Side-chain swaps in a minibinder designed against a bacterial PAS domain-containing protein

The starting design was a 63-residue minibinder modelled with one strand and its helix lying against the target, a bacterial PAS domain-containing protein. All structures and binding effects described here were computed, not measured.

Target sequence: MSIVSRAIPAKYNGIERRGLMDALDASQSLVWFDGAGVIVDANANALRLFSYGDGDILRQDYFALCGSNSKRILADKREWARISAGDMCHTERSYTAQDGREVWSSVNFAALKNDDGSTRRVLAMFNDMGRFAWKPNDVRWGGY

Starting binder sequence: MEFRVRVRRRPNGSYSVSLTLRDRRGRRQVFTWIVGPGESIEEAIETLARFAALVEVLDAEDR

Predicted starting complex, target first:
Amino acid sequence: MSIVSRAIPAKYNGIERRGLMDALDASQSLVWFDGAGVIVDANANALRLFSYGDGDILRQDYFALCGSNSKRILADKREWARISAGDMCHTERSYTAQDGREVWSSVNFAALKNDDGSTRRVLAMFNDMGRFAWKPNDVRWGGY
Amino acid sequence: MEFRVRVRRRPNGSYSVSLTLRDRRGRRQVFTWIVGPGESIEEAIETLARFAALVEVLDAEDR
């Protein structure tokens, strides 16, 4: 096991929101959720990743992306509660596209809080694992 | 902003690249990117750093 630690260069300090957003938007799959897990926005890459047409992904929620069934819904709801609270910033798991296709992803979550501590938004950045050849039994997700 | 990067080799031969930082509210956050064969660890670090920087800006704007 190798560990490398270093400080972030100062180039990411300061006011470059538009540049940061443009770079991530161009290259990454991004989804915004409200505190309850309802999708309030998604970029073009995320629409392609999950096979949604224009506008169809709005009003869906995290549990639709999870493909939750009666066996999984309680675990998925517990997962969302941790994500929304900011207690879980990363997961690796399968999701379900609109057409039923399995989407294996490593996902980073950032919970954005109101001043009263409630969650206003959750931003998710999906790392689509299907873009390279993976064994199905990855350590973190799938369990196979 | 200051963060620490950890790179760990996974049993299946991929790498886990993790970025640990504290946000403006003092909360510890860990973001992770999985890097496959032929992919750049440096690009993974840059992606995570951009994500963390964006989150910091959005959090400060009180959206």

The binder's third strand made backbone hydrogen bonds from Thr32 and Ile34 to target Asn108 and Asn127. On the binder's helix, Arg50, Phe51, Leu54 and Leu58 covered a largely nonpolar target surface that included Leu20, Met21, Leu24, Leu112 and Met125. Binder Arg10, Glu39 and Glu61 formed salt bridges with target Glu92, Arg131 and Arg17, respectively. Each variant was made from, and compared with, the running best, initially this design. Swaps always refer to binder positions.

Val5Leu/Ile45Leu/Asp59Tyr was strongly disfavored by the calculation. Positions 5 and 45, in the first strand and the helix, had little target contact before or after. On the helix, Tyr59 settled against target Leu112, which aspartate had only grazed, while binder Glu2 lost target Ala7. These small differences did not explain so large a decline.

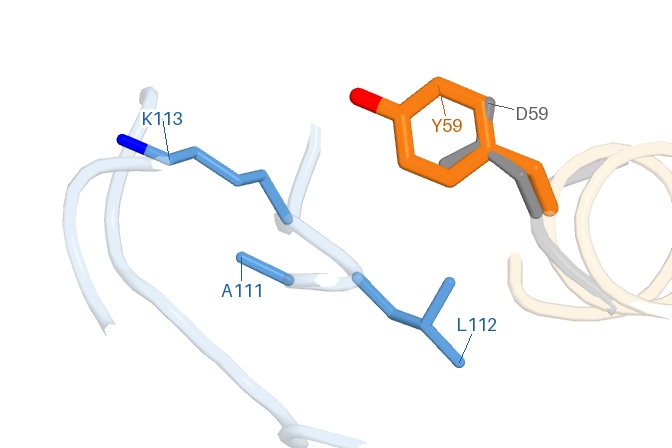
Asp59Tyr beside target Ala111, Leu112 and Lys113, with the old side chain gray, the new one orange and target residues blue. Dashes in these pictures mark polar contacts in a single prediction; the text follows the consensus of the predictions, so the two can differ.

Val30Ala/Ala49Val/Glu61Asp left predicted binding essentially unchanged. Strand position 30 remained marginal, and helix position 49 still rested on target Tyr12. In the terminal loop, Asp61 kept the salt bridge to target Arg17, suggesting that the shorter acid could reach equally well.

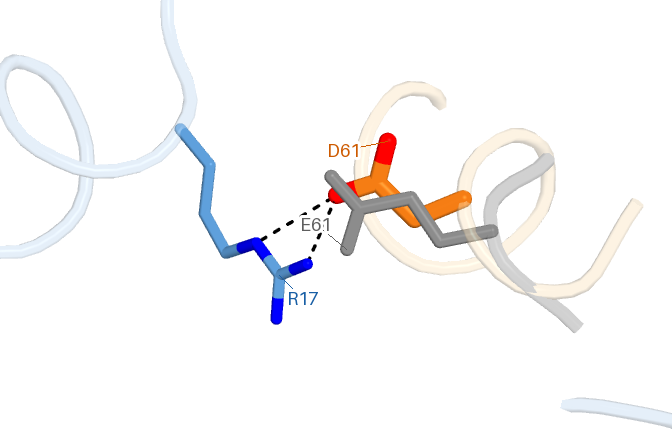
Glu61Asp with target Arg17.

Val30Phe/Phe31Arg/Arg50Tyr was predicted to impair binding. Phe30 hardly met the target. Next to it on the strand, Arg31 traded phenylalanine's packing on target Cys89 and Asn108 for a hydrogen bond to the target Phe109 backbone. Tyr50 kept arginine's helix contacts and added target Ala23, so the loss of the ring at 31 was a plausible, though unisolated, cause.

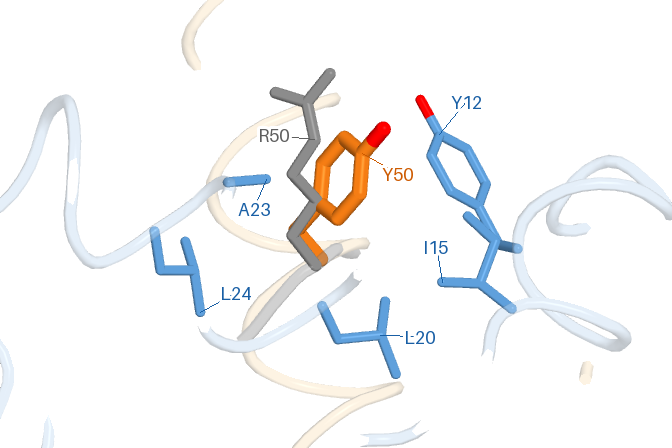
Arg50Tyr near target Tyr12, Leu20, Ala23 and Leu24.

With Thr32Asp/Arg50Ala/Phe51Val, the modelled interaction became much weaker. Asp32 preserved the strand's backbone bond to target Asn108, but both helix swaps removed bulk. Of arginine's partners, Ala50 retained only target Leu24, and Val51 fell short of target Asn108, Ala110 and Leu123, which phenylalanine had reached. The smaller side chains probably left this nonpolar surface poorly filled.

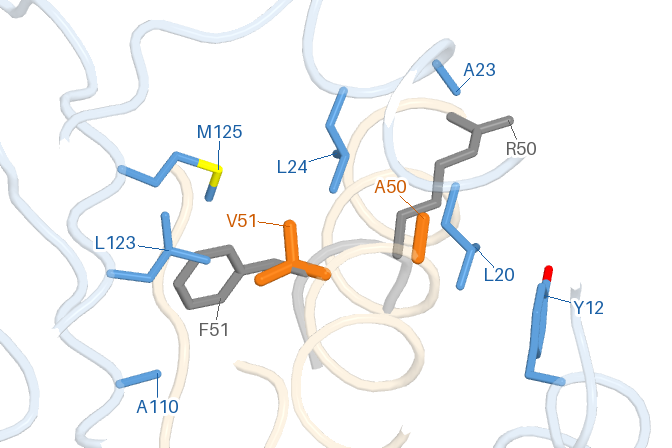
Phe51Val and Arg50Ala facing target Leu20, Leu24, Ala110, Leu123 and Met125.

Ala53Arg/Val57Ile/Arg63Gln was favored by the calculation and became the running best. On the helix, Arg53 stayed on target Leu20 and added a salt bridge to target Glu16, while the larger Ile57 extended valine's contact with target Arg17 to Tyr12 and Glu16. At the chain's end, Gln63 lay against target Arg120, whose backbone also gained a hydrogen bond from binder Leu58. Fuller coverage, or removing a positive charge near that arginine, may have helped.

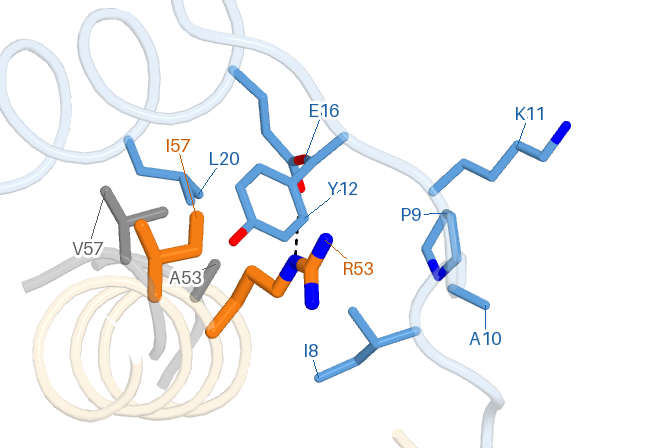
Ala53Arg and Val57Ile near target Tyr12, Glu16 and Leu20.

Phe3Tyr/Arg6Gln/Gln63Val made no appreciable difference to predicted binding. Near the binder's amino terminus, two positions that had lacked steady contacts in the running best acquired them: Tyr3 with target Arg6 and Ile8, and Gln6 with target Met1 and Ile3. Val63 still lay on target Arg120, but binder Ile34 lost target Phe132. Engaging the target's amino-terminal stretch brought no evident net gain.

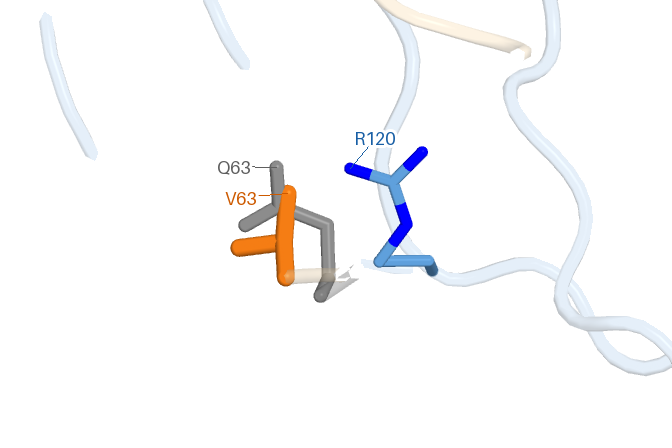
Gln63Val with target Arg120.

Glu46Asp/Phe51Lys/Leu54Tyr was predicted to impair binding severely. No reliable complex emerged, so the new contacts were unknown. Glu46 had made no steady contact, whereas Phe51 and Leu54 had together covered target Leu20, Met21, Leu24, Leu123 and Met125. A charge and a bulky polar ring were probably ill suited to that hydrophobic patch.

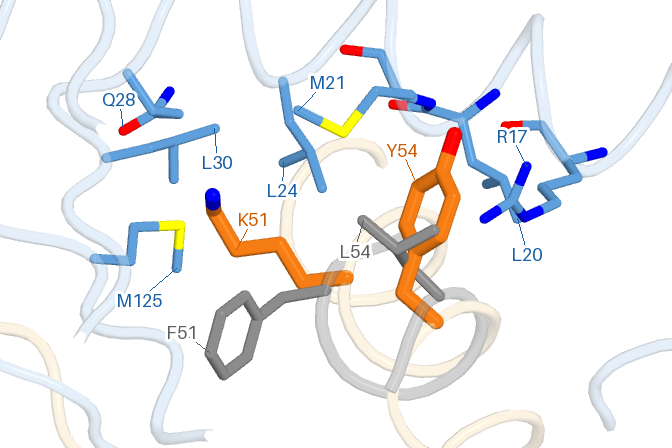
Phe51Lys and Leu54Tyr, laid onto the earlier design's pose, near target Leu20, Met21, Leu24 and Met125.

The calculation heavily disfavored Phe51Tyr/Leu54Ile/Ile57Arg. Here too, the binder could not be placed with confidence. Although the first two swaps were conservative, they added a hydroxyl and altered the branching over the same nonpolar patch. The third put a positive charge where isoleucine had touched target Arg17. Any of these helix changes could have been responsible.

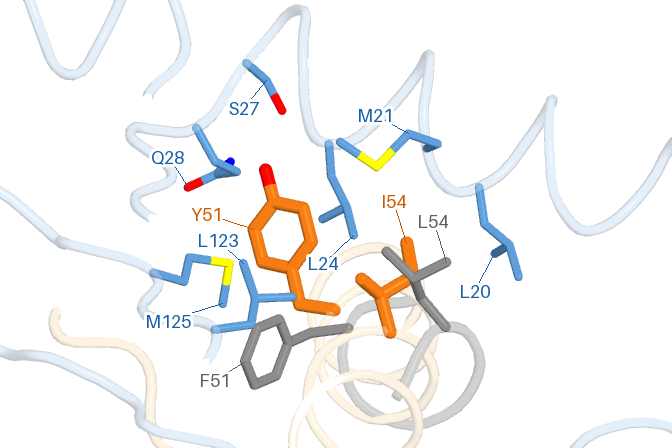
Phe51Tyr and Leu54Ile, overlaid on the earlier design's pose, near target Leu20, Leu24, Leu123 and Met125.

Ser14Thr/Leu21Tyr/Trp33Gln strengthened the modelled interaction and was carried forward as the running best. In the second strand, Thr14 gained packing on target Phe132, while position 21 remained without a steady partner. In the third, Gln33 replaced tryptophan's packing on target Gln28, Met125 and Asn127 with a hydrogen bond to Gln28. Binder Asp59 also gained a bond to the target Lys113 backbone. An amide may suit the partly polar surroundings of position 33, but the credit could not be assigned to one swap.

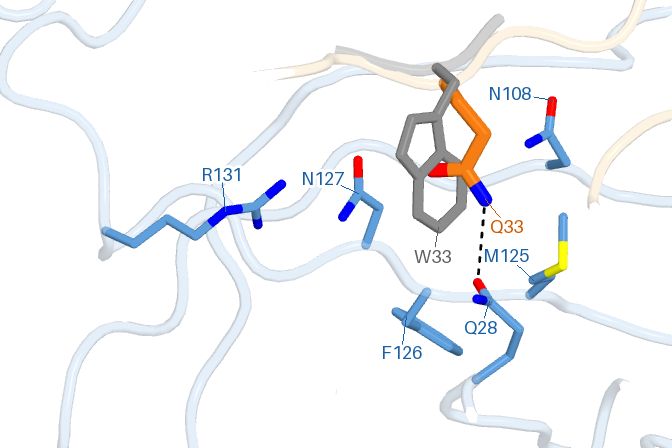
Trp33Gln among target Gln28, Asn108, Met125 and Asn127.

For Arg25Asp/Arg50Met/Glu61Tyr, predicted binding stayed about level. The two loop swaps gave up packing on target Lys113 and the salt bridge to target Arg17, respectively, with no evident net cost. Met50 reproduced arginine's contacts with target Leu20, Ala23 and Leu24, suggesting that this helix position used the side chain's aliphatic length more than its charge.

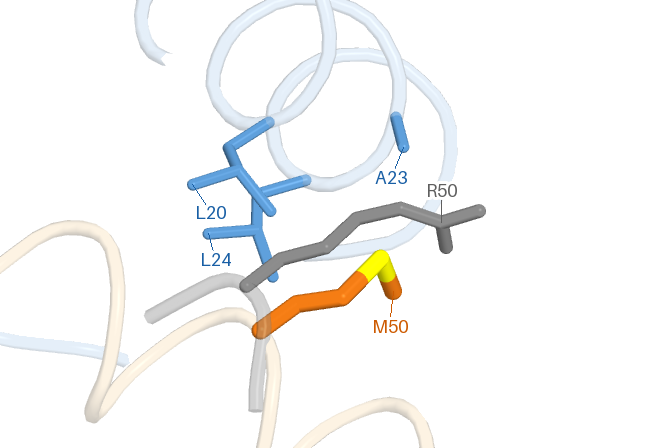
Arg50Met against target Leu20, Ala23 and Leu24.

Ile34Val/Gly36Lys/Glu39Arg was neither favored nor disfavored by the calculation. On the strand, Val34 kept target Met129 but lost Phe132 and a backbone bond to Arg131. In the following loop, Arg39 forfeited the salt bridge to target Arg131. Lys36, replacing a glycine with little contact, packed on target Met129 and Phe132 and bonded to the Asp128 backbone, possibly offsetting those losses.

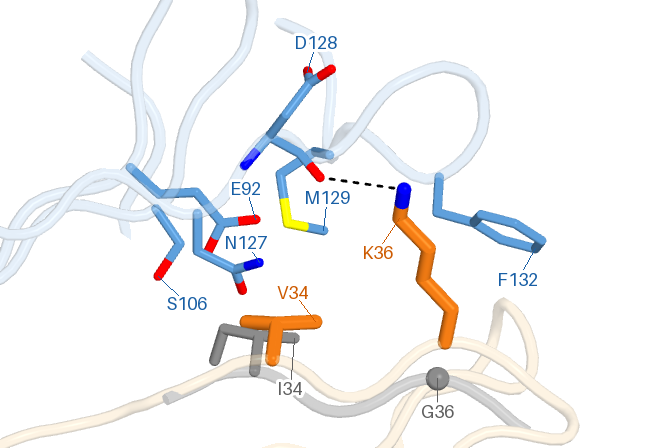
Ile34Val and Gly36Lys near target Asp128, Met129 and Phe132.

Met1Trp/Val7Tyr/Phe31Gln weakened the modelled interaction. Neither Trp1 at the terminus nor Tyr7 in the first strand found a steady partner, much like the residues they replaced. Gln31 kept target Asn108 but lost Cys89, and binder Leu58 and Asp59 also lost contacts. As with arginine earlier, a polar residue at 31 seemed a poor substitute for the ring.

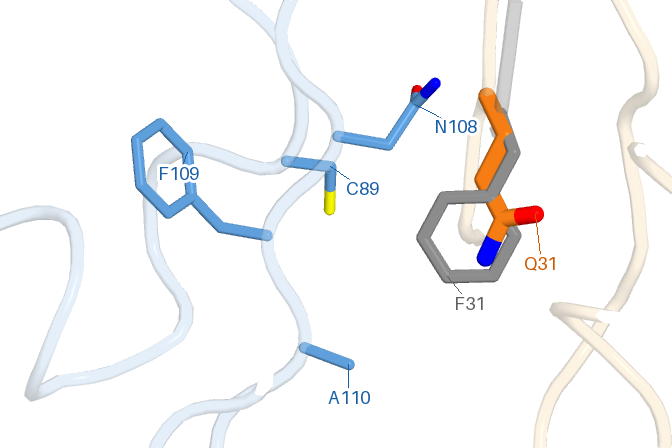
Phe31Gln beside target Cys89, Asn108, Phe109 and Ala110.

Glu39Arg/Phe51Lys/Gln63Arg was predicted to impair binding sharply. Arg39 lost the salt bridge to target Arg131, and Arg63 left target Arg120. Lys51 still touched target Leu24 and Met125 and hydrogen-bonded to Gln28, but abandoned Asn108, Ala110 and Leu123. The binder shifted, shedding contacts along its third strand. Because Glu39Arg had appeared in a neutral variant, the lysine on the nonpolar patch was the likelier cause.

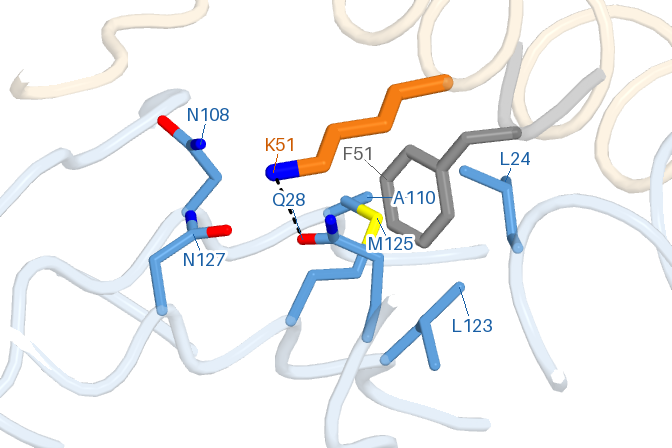
Phe51Lys near target Leu24, Gln28, Ala110, Leu123 and Met125.

Glu2Asn/Arg6Glu/Gln63Arg had little effect on the modelled interaction. Positions 2 and 6 had no steady target contacts before or after. Terminal Arg63 kept glutamine's packing on target Arg120 and added a salt bridge to target Asp115, while binder Asp59 lost its hydrogen bond. Arginine was thus tolerated at 63, which further implicated Lys51 in the preceding variant and argued against charge removal as the source of the earlier gain.

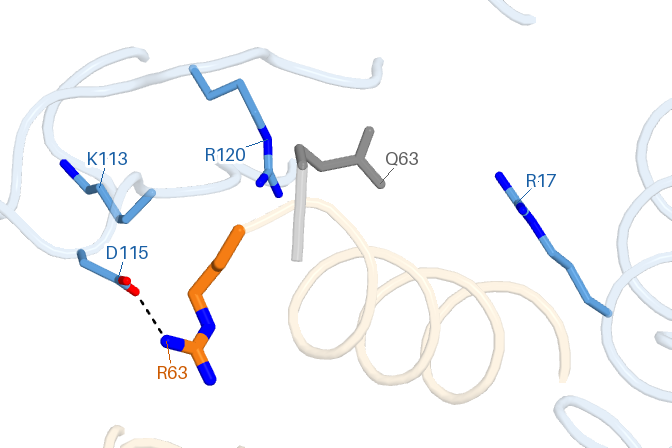
Gln63Arg with target Asp115 and Arg120.

Asn12Asp/Gln33Tyr/Arg53Ile neither improved nor impaired predicted binding. In a loop, Asp12 lost asparagine's contact with target Trp134. Tyr33 preserved the hydrogen bond to target Gln28 and added packing on Gln28 and Asn127, showing that a ring could be accommodated there. On the helix, Ile53 kept target Leu20 and reached Ile8. Contacts near the binder's carboxyl end were also reshuffled.

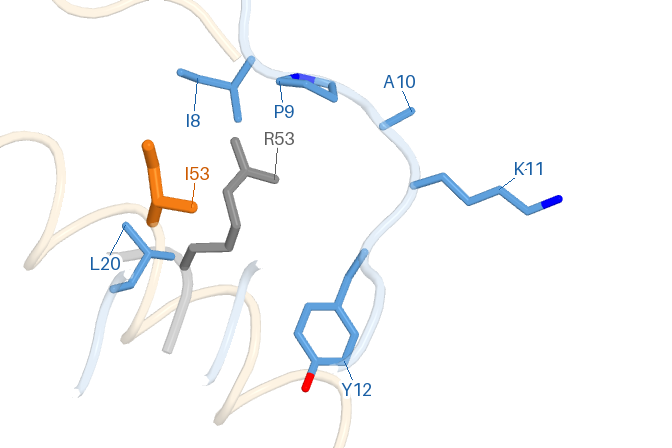
Arg53Ile near target Ile8, Tyr12 and Leu20.

With Glu46Ala/Arg53Val/Asp59Gln, all on the helix, the modelled interaction held steady. Position 46 still lacked a stable partner, and Gln59 kept the bond to the target Lys113 backbone while adding packing on Leu112. Val53 rested on target Leu20 as arginine had. Arg53's salt bridge to target Glu16 was already absent from the running best, so its charge appeared dispensable.

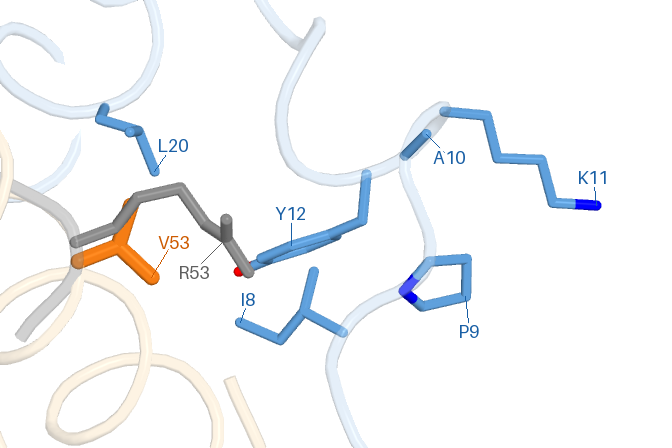
Arg53Val near target Ile8, Tyr12 and Leu20.

The best design overall combined Ala53Arg/Val57Ile/Arg63Gln with Ser14Thr/Leu21Tyr/Trp33Gln. It was predicted to bind better than the starting design, and its interface was modelled with confidence.

Final binder sequence: MEFRVRVRRRPNGTYSVSLTYRDRRGRRQVFTQIVGPGESIEEAIETLARFARLVEILDAEDQ

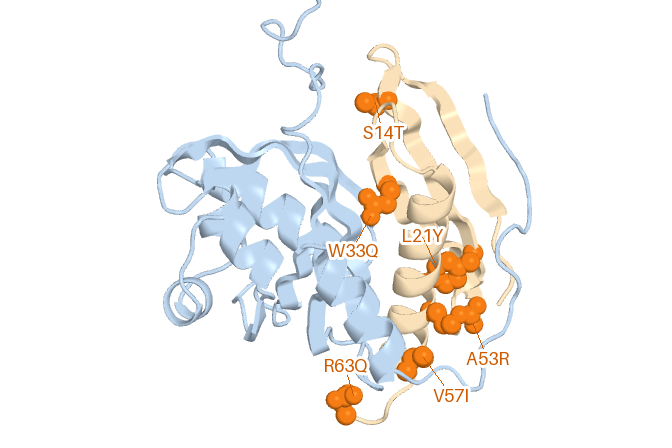
The whole final complex, with the target pale blue, the binder pale orange and side chains differing from the start as orange spheres.

Taken together, the predictions favored a hydrophobic helix face on target Leu20, Met21, Leu24, Ala110, Leu123 and Met125, centered on binder Phe51 and Leu54. Every variant replacing Phe51, whether with a smaller, charged or hydroxyl-bearing residue, was strongly disfavored, although it was never swapped alone and Leu54 changed only alongside it. Binder position 50 appeared to need aliphatic length, as in arginine or methionine, and Ile57 and Leu58 continued the packing toward target Arg17 and Leu112.

On the binder's third strand, the calculation favored phenylalanine at 31 against target Cys89 and Asn108, beside the backbone bond from position 32, and glutamine or tyrosine at 33 to hydrogen-bond with target Gln28. Thr14 and Ile34 covered target Phe132 in the best design. Binder positions 39, 53, 61 and 63 accepted varied chemistry, and their salt bridges seemed optional. The predictions argued chiefly against shrinking the helix's central side chains or placing polar or charged groups at 31 and 51.